The nanobody covered a largely hydrophobic surface on a DUF3299 domain-containing protein from Bacteroidota, where phenylalanine-rich loops lay beside strands with accessible backbone. Structures and binding outcomes alike were in silico predictions, not measurements.

Target sequence: MKQRALLFFTFLSTLGFAQERLTWNTFERLVFEEVYEPTTASWVQVPVWSDELRKWNGKRVKITGYVIALDAVSETYALSAFPFSSCFFCGAAGPESVLELDLKSSKVYLTDDVITFTGLLQLNEDPLKFPLTLKEASE

Starting nanobody, numbered sequentially rather than by an antibody scheme: QVQLQESGGGLVQPGGSLRLSCAASGSISNAKQMGWYRQAPGKQRELVAAIINDSAIIYADSVKGRFTISRDNAKNTVYLQMNSLKPEDTAVYYCTAKEGFFGSNYWGQGTQVTVSS

Predicted complex (target, then binder):
């Protein structure tokens, strides 16, 4: 009787590594609305998450992009659909074209490194944060 | 409301220098990104330089080595030192600031820079 419980436990542990390939085109339909934010006394763009897009929240995904080094002191990085000179931060692309990298371990990257990351996709509601975060991100 | 006020524009000969300043008025305590755009007659507005926090700096290829961006966070002020000016640098220069990475941009009224003999 005790050995049957061990077999079920082992079978479930192998299902935890499924991942999906994510492309930047997935978020082409992401809509933003302008909302007044009293803490900054300014109008901000708020993501409007459709039911279709919300299904991606919490999924383990693989995505390729250009690394953008945002703060050398805090080792803050973003991943971009475009190189730094034509990315969101330069005003050349929309906010759906970047995600925040939350790295699983400390590692140094250079701006415009082309890297494929795996991690847990998080869709954010806070308009002052990245709309997208890749949590526990690693190569 | 935040207002951006540019100063330091003017007429200068080729090879000359100008220093632009832009101060934010109002309650902007954590501008993540400040920078400069320019718009020449008949052209689209283009990035000149931006500084993210205190360390990530962007320059347009056309100004690298000639222009230097810096900021004073205590004053919410951004500077653009423009050296070795060329006629191609003639444009209206706009200051920008952003409260977060994804908040609204604040824009100044612009200051004219004219490089001509």
């Amino acid at each position: 009787m005790k050995q049957r419980a061990l077999l079920f436990f082992t079978f479930l542990s192998t299902l935890g590594f499924a991942q999906e390939r994510l492309t930047w085109n997935t978020f082409e339909r992401l809509v933003f609305e302008e909302v007044y934010e009293p803490t900054t006394a300014s109008w901000v763009q708020v993501p409007v998450w459709s039911d279709e897009l919300r299904k991606w929240n919490g999924k383990r995904v693989k995505i390729t992009g250009y690394v953008i080094a945002l703060d050398a002191v805090s080792e803050t990085y973003a991943l971009s659909a475009f190189p730094f000179s034509s990315c969101f931060f330069c005003g050349a692309a929309g906010p759906e074209s970047v995600l925040e990298l939350d790295l699983k371990s400390s590692k140094v990257y250079l701006t415009d490194d082309v890297i494929t990351f795996t991690g847990l996709l998080q869709l954010n509601e806070d308009p002052l944060k990245f709309p997208l975060t890749l949590k526990e991100a690693s190569e | 409301q935040v207002q951006l006020q540019e100063s330091g524009g003017g007429l200068v000969q080729p090879g000359g220098s100008l220093r632009l300043s832009c101060a934010a008025s109002g309650s902007i305590s954590n501008a993540k990104q400040m920078g400069w755009y320019r718009q020449a007659p008949g052209k689209q507005r283009e990035l000149v330089a931006a500084i993210i926090n205190d360390s990530a700096i962007i320059y347009a290829d056309s100004v690298k080595g000639r222009f230097t961006i810096s900021r004073d966070n205590a004053k919410n002020t951004v500077y653009l030192q423009m050296n070795s000016l060329k006629p191609e640098d003639t444009a209206v220069y706009y200051c920008t600031a952003k409260e977060g990475f994804f908040g609204s941009n604040y824009w100044g009224q612009g200051t004219q820079v004219t490089v001509s003999s």

At the start, CDR1 reached target F89, while CDR2 lay against target L70 to A72 and the loop bearing F84, F89 and C90. CDR3 spanned target T40 and W43 and a nonpolar patch around F88 and F130. Each step applied one or more swaps to the baseline, the best design so far.

## Step 1: F102I

In CDR3, F102 rested against target F88, P95, V98, K129, F130 and P131. Isoleucine was predicted to leave binding about the same, and the baseline stood. It retained target F88, F130 and P131, suggesting that a smaller hydrophobic group could cover the core of this patch.

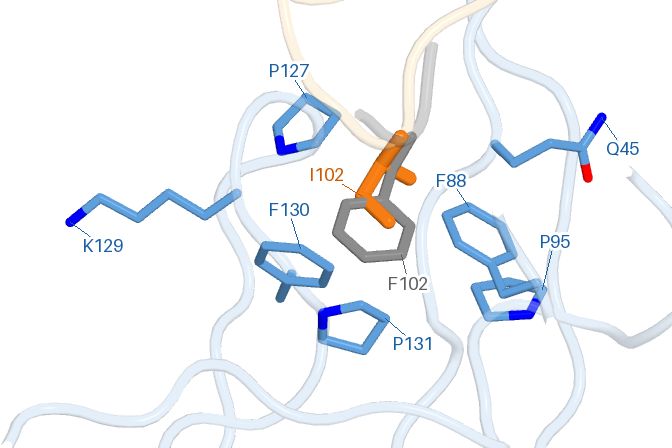
F102I is shown with the old side chain gray, the new one orange, and target residues including F88, F130 and P131 blue. Only one of the repeated predictions is pictured each time, with dashes for its possible hydrogen bonds; the discussion ignores those that don't recur across predictions.

## Step 2: I58Y

I58 in CDR2 touched target F84 and C90. The swap was predicted to improve binding and entered the baseline. Tyrosine lay against target F84 and S85, its broad ring probably suiting that loop. Elsewhere, binder A56 gained a backbone hydrogen bond with target A69 and binder Q33 settled against target F89, while binder F102 lost target V98.

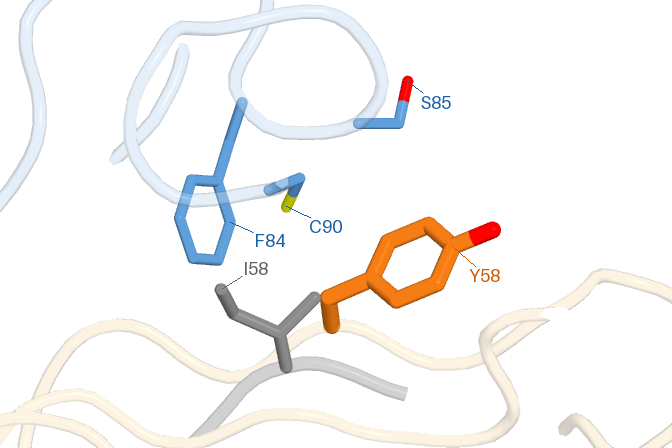
I58Y is shown with target F84, S85 and C90.

## Step 3: F102Y/Y106K

Within CDR3, F102 occupied the patch around target F88 and F130, while Y106 only grazed target T40. The pair was expected to reduce affinity sharply and was dropped. No reliable pose emerged, so contacts could not explain the result. Burying a hydroxyl among nonpolar residues may have been costly, but neither swap was tested alone.

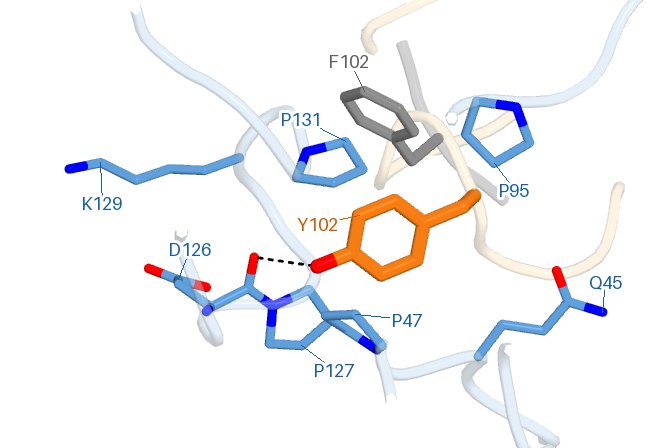
F102Y is shown with target residues including Q45, P95, K129 and P131.

## Step 4: S55E

S55 in CDR2 touched target A69 and D71 and hydrogen-bonded to the backbone of target A72. Glutamate was expected to hurt, so serine stayed. The new side chain met target L70 and D71 but lost the hydrogen bond, and the backbone bond between binder A56 and target A69 also disappeared. Repulsion from the nearby acidic target D71 probably added to the cost.

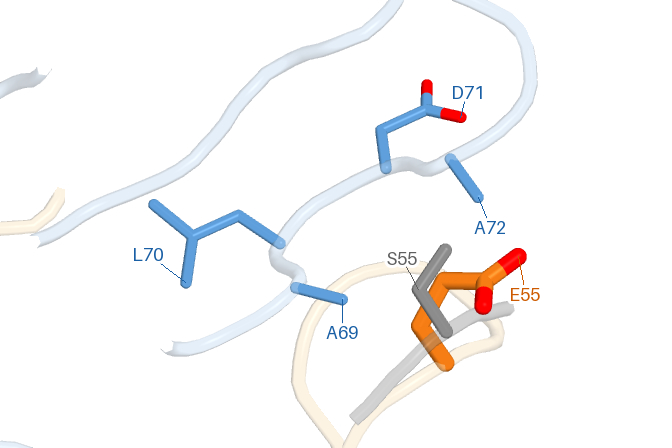
S55E is shown beside target A69, L70, D71 and A72.

## Step 5: E99L/F101Y

In the baseline's CDR3, E99 had no stable contact, and F101 lay on target L70, F89 and F130. Together the swaps were expected to enhance affinity, and both were kept. Leucine reached target T40, while tyrosine preserved the old ring's partners. Backbone hydrogen bonds formed between binder F102 and target Q45, and between binder S104 and target W43. The loop may have seated better along that strand, though neither swap could be credited alone.

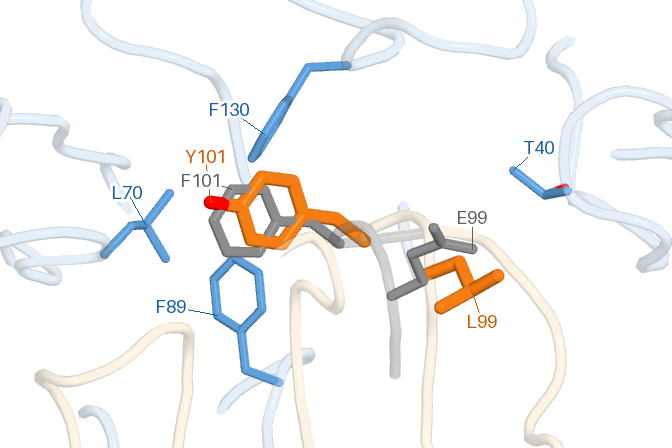
E99L/F101Y is shown with target T40, L70, F89 and F130.

## Step 6: Q33H

Q33 in CDR1 hydrogen-bonded to the backbone of target F89. Histidine was predicted to impair binding severely and was not kept. Yet it preserved that bond and pressed against target F89, while binder F102 regained target K129. The contacts did not explain the loss.

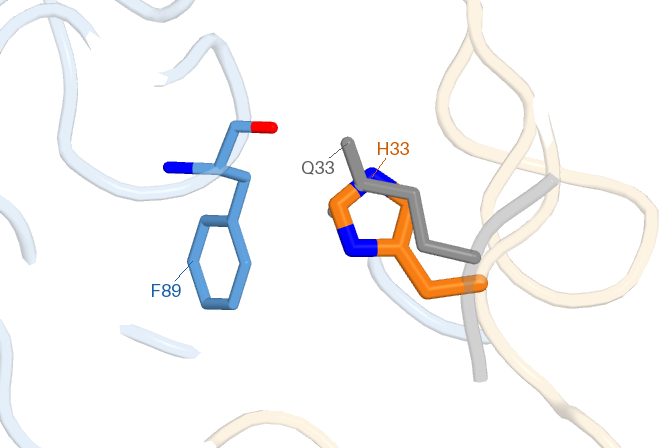
Q33H is shown next to target F89.

## Step 7: S55N

Binder S55 still bonded to the backbone of target A72. This swap was expected to reduce affinity, leaving the baseline unchanged. Asparagine leaned on target D71 without that bond. Since a neutral replacement also fared poorly, size may have mattered here as well as charge.

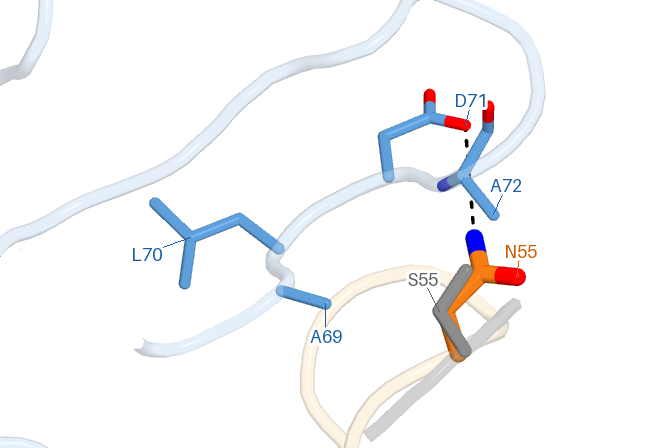
S55N is shown with target A69 through A72.

## Step 8: Q33F/S55Y

Binder Q33 and S55 hydrogen-bonded to the target backbone at F89 and A72, respectively. The aromatic pair was predicted to impair binding and was discarded. Phenylalanine contacted target F84, F89 and C90, tyrosine met target D71, and nearby framework contacts rearranged. The added packing apparently failed to offset the lost bonds and contacts, though each swap's share remained unknown.

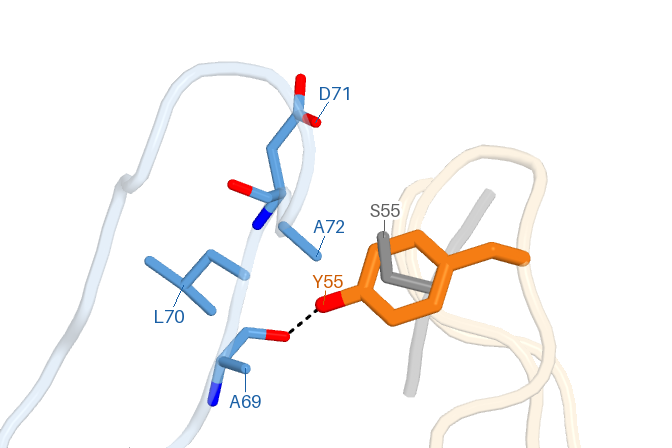
S55Y is shown alongside target A69, L70, D71 and A72.

## Step 9: A56L/I57T

In CDR2, A56 rested on target F84, which binder I57 only brushed. These swaps were expected to help, and both joined the baseline. Leucine kept target F84 and extended to target T111, while threonine remained peripheral and binder I52 lost target L70. Leucine's longer nonpolar reach was a plausible cause, but its effect was not isolated.

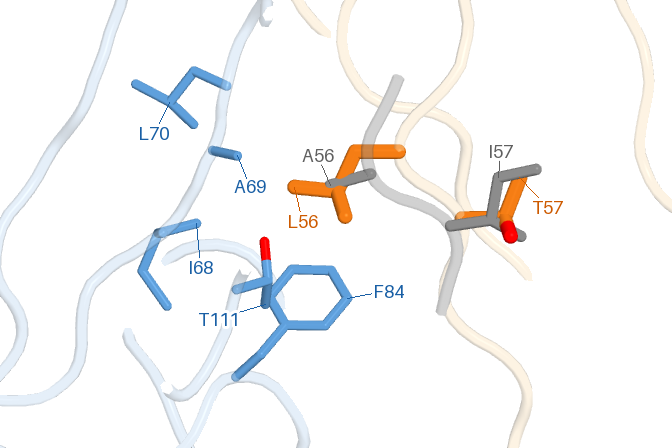
A56L/I57T is shown with target residues including L70, F84 and T111.

## Step 10: I52L/S55G

I52 in CDR2 sat against target F84 and F89, while binder S55 by now lacked a steady partner. The pair was expected to hurt badly, and the baseline held. The nanobody adopted a different pose, with leucine on target R29 and V31 and glycine making no lasting contact. Altered branching, a more flexible backbone or both may have undermined the original fit.

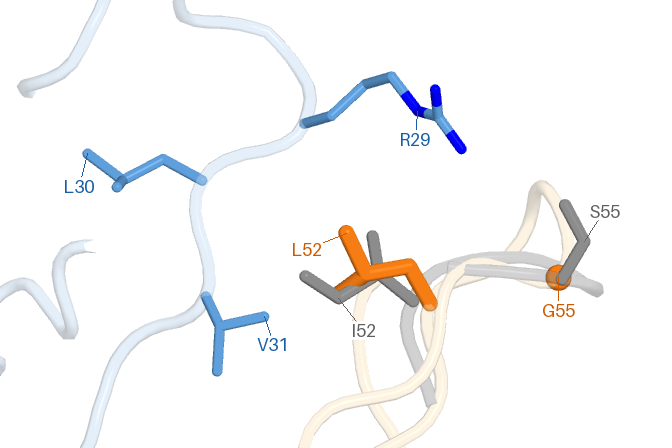
I52L/S55G is shown near target R29, L30 and V31, with the old binder laid onto the new pose.

## Step 11: G103A

G103 in CDR3 skimmed target S42, W43 and V44. Alanine was predicted to improve binding and was carried forward. It touched those residues just as lightly, but neighbouring binder S104 gained a hydrogen bond to target E34. Alanine restricts backbone motion more than glycine, so it may have steadied the loop.

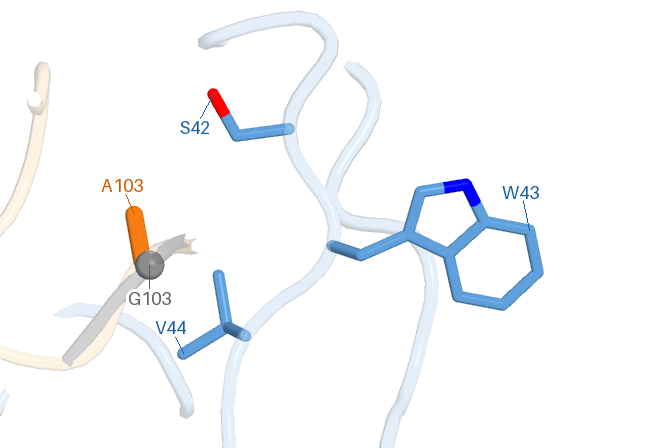
G103A is shown with target S42, W43 and V44.

## Step 12: Y106N

Binder Y106 now hydrogen-bonded to the backbone of target A41. Predicted affinity hardly moved with asparagine, so tyrosine remained. The shorter side chain had no stable contact, suggesting that this bond contributed little.

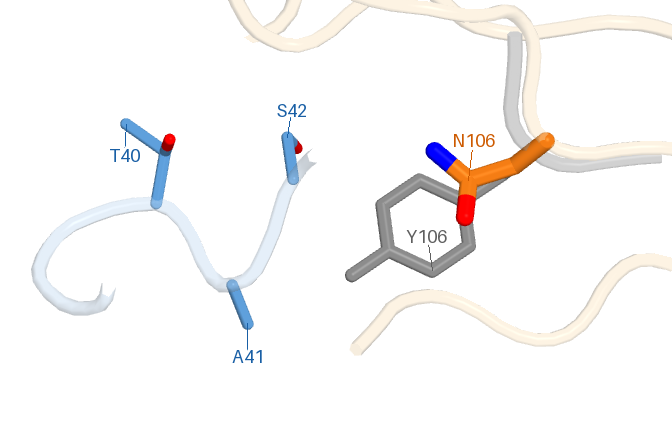
Y106N is shown near target T40, A41 and S42.

## Step 13: Q33I/N105D

Binder Q33 bonded to the backbone of target F89, whereas N105 in CDR3 had no regular partner. The pair was expected neither to help nor to hurt, and was not adopted. Isoleucine lay against target F89, and aspartate found no steady contact. Nonpolar packing may have replaced the hydrogen bond, although the swaps could also have offset each other.

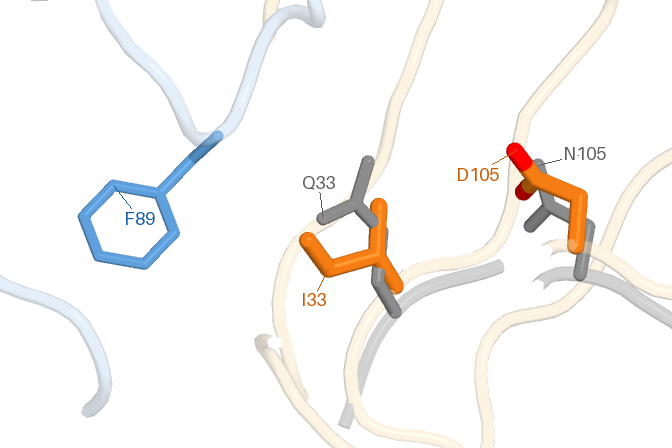
Q33I/N105D is shown with target F89.

## Step 14: A103S

Binder A103 made only glancing contact with target S42, W43 and V44. Serine left predicted binding essentially unchanged, and alanine stayed. The hydroxyl bonded to target S42, perhaps gaining no more than it gave up in bonds to water.

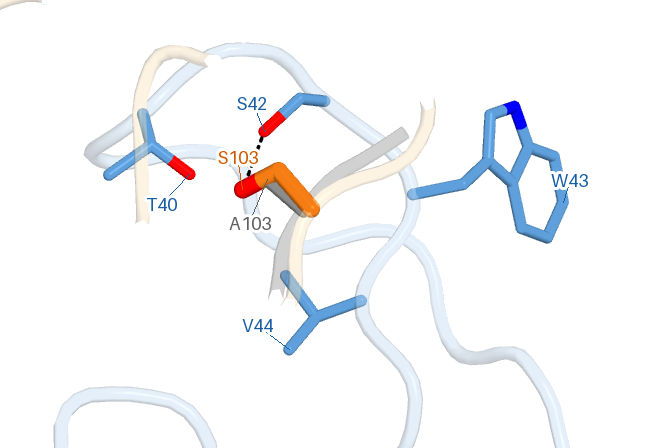
A103S is shown beside target T40, S42, W43 and V44.

## Step 15: Y106I

Binder Y106 still reached the backbone of target A41 with a hydrogen bond. Isoleucine was expected to make little difference, and the baseline was retained. Like asparagine, it made no lasting contact, again suggesting a tolerant position.

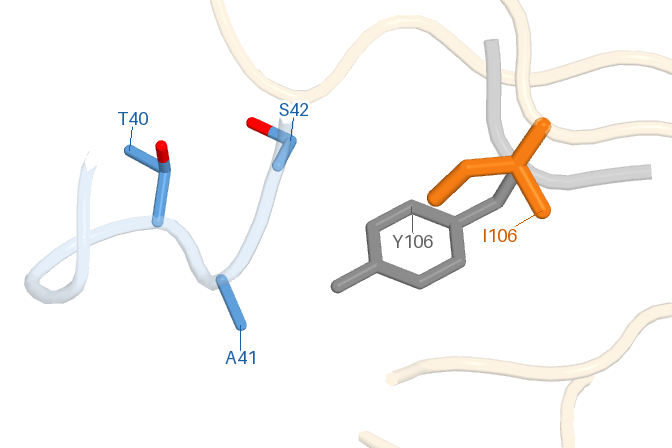
Y106I is shown with target T40, A41 and S42.

## The final design and what the target favored

The best design carried A56L/I57T/I58Y/E99L/F101Y/G103A. Together these swaps were predicted to improve binding greatly over the start, and the interface was modelled with confidence.

Final nanobody: QVQLQESGGGLVQPGGSLRLSCAASGSISNAKQMGWYRQAPGKQRELVAAIINDSLTYYADSVKGRFTISRDNAKNTVYLQMNSLKPEDTAVYYCTAKLGYFASNYWGQGTQVTVSS

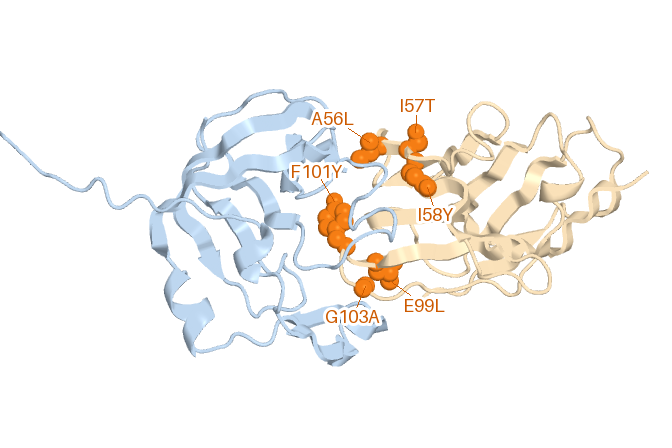
The final complex is shown with the target pale blue, the binder pale orange, and side chains that differ from the start as orange spheres.

The predictions favored hydrophobic and aromatic coverage of the target's loops. Binder I52, L56 and Y58 gathered around target F84, with framework L47 on target C90. Binder Y101 covered target L70, F89 and F130, while position 102 suited a nonpolar side chain, either phenylalanine or isoleucine, against target F88, F130 and P131.

They also favored CDR3 lying along the target strand, with backbone bonds to target W43 and Q45. That arrangement included binder L99 on target T40, a small alanine or serine at binder 103, and binder S104 bonded to target E34. Binder Q33 and N53 bonded to the target backbone at F89 and L70, while position 106 tolerated both polar and nonpolar replacements.

The predictions argued against histidine at binder 33 and against side chains larger than serine at binder 55, including an acid beside target D71. F102Y/Y106K, Q33F/S55Y and I52L/S55G were disfavored as pairs. Added contacts alone did not reliably improve predicted binding.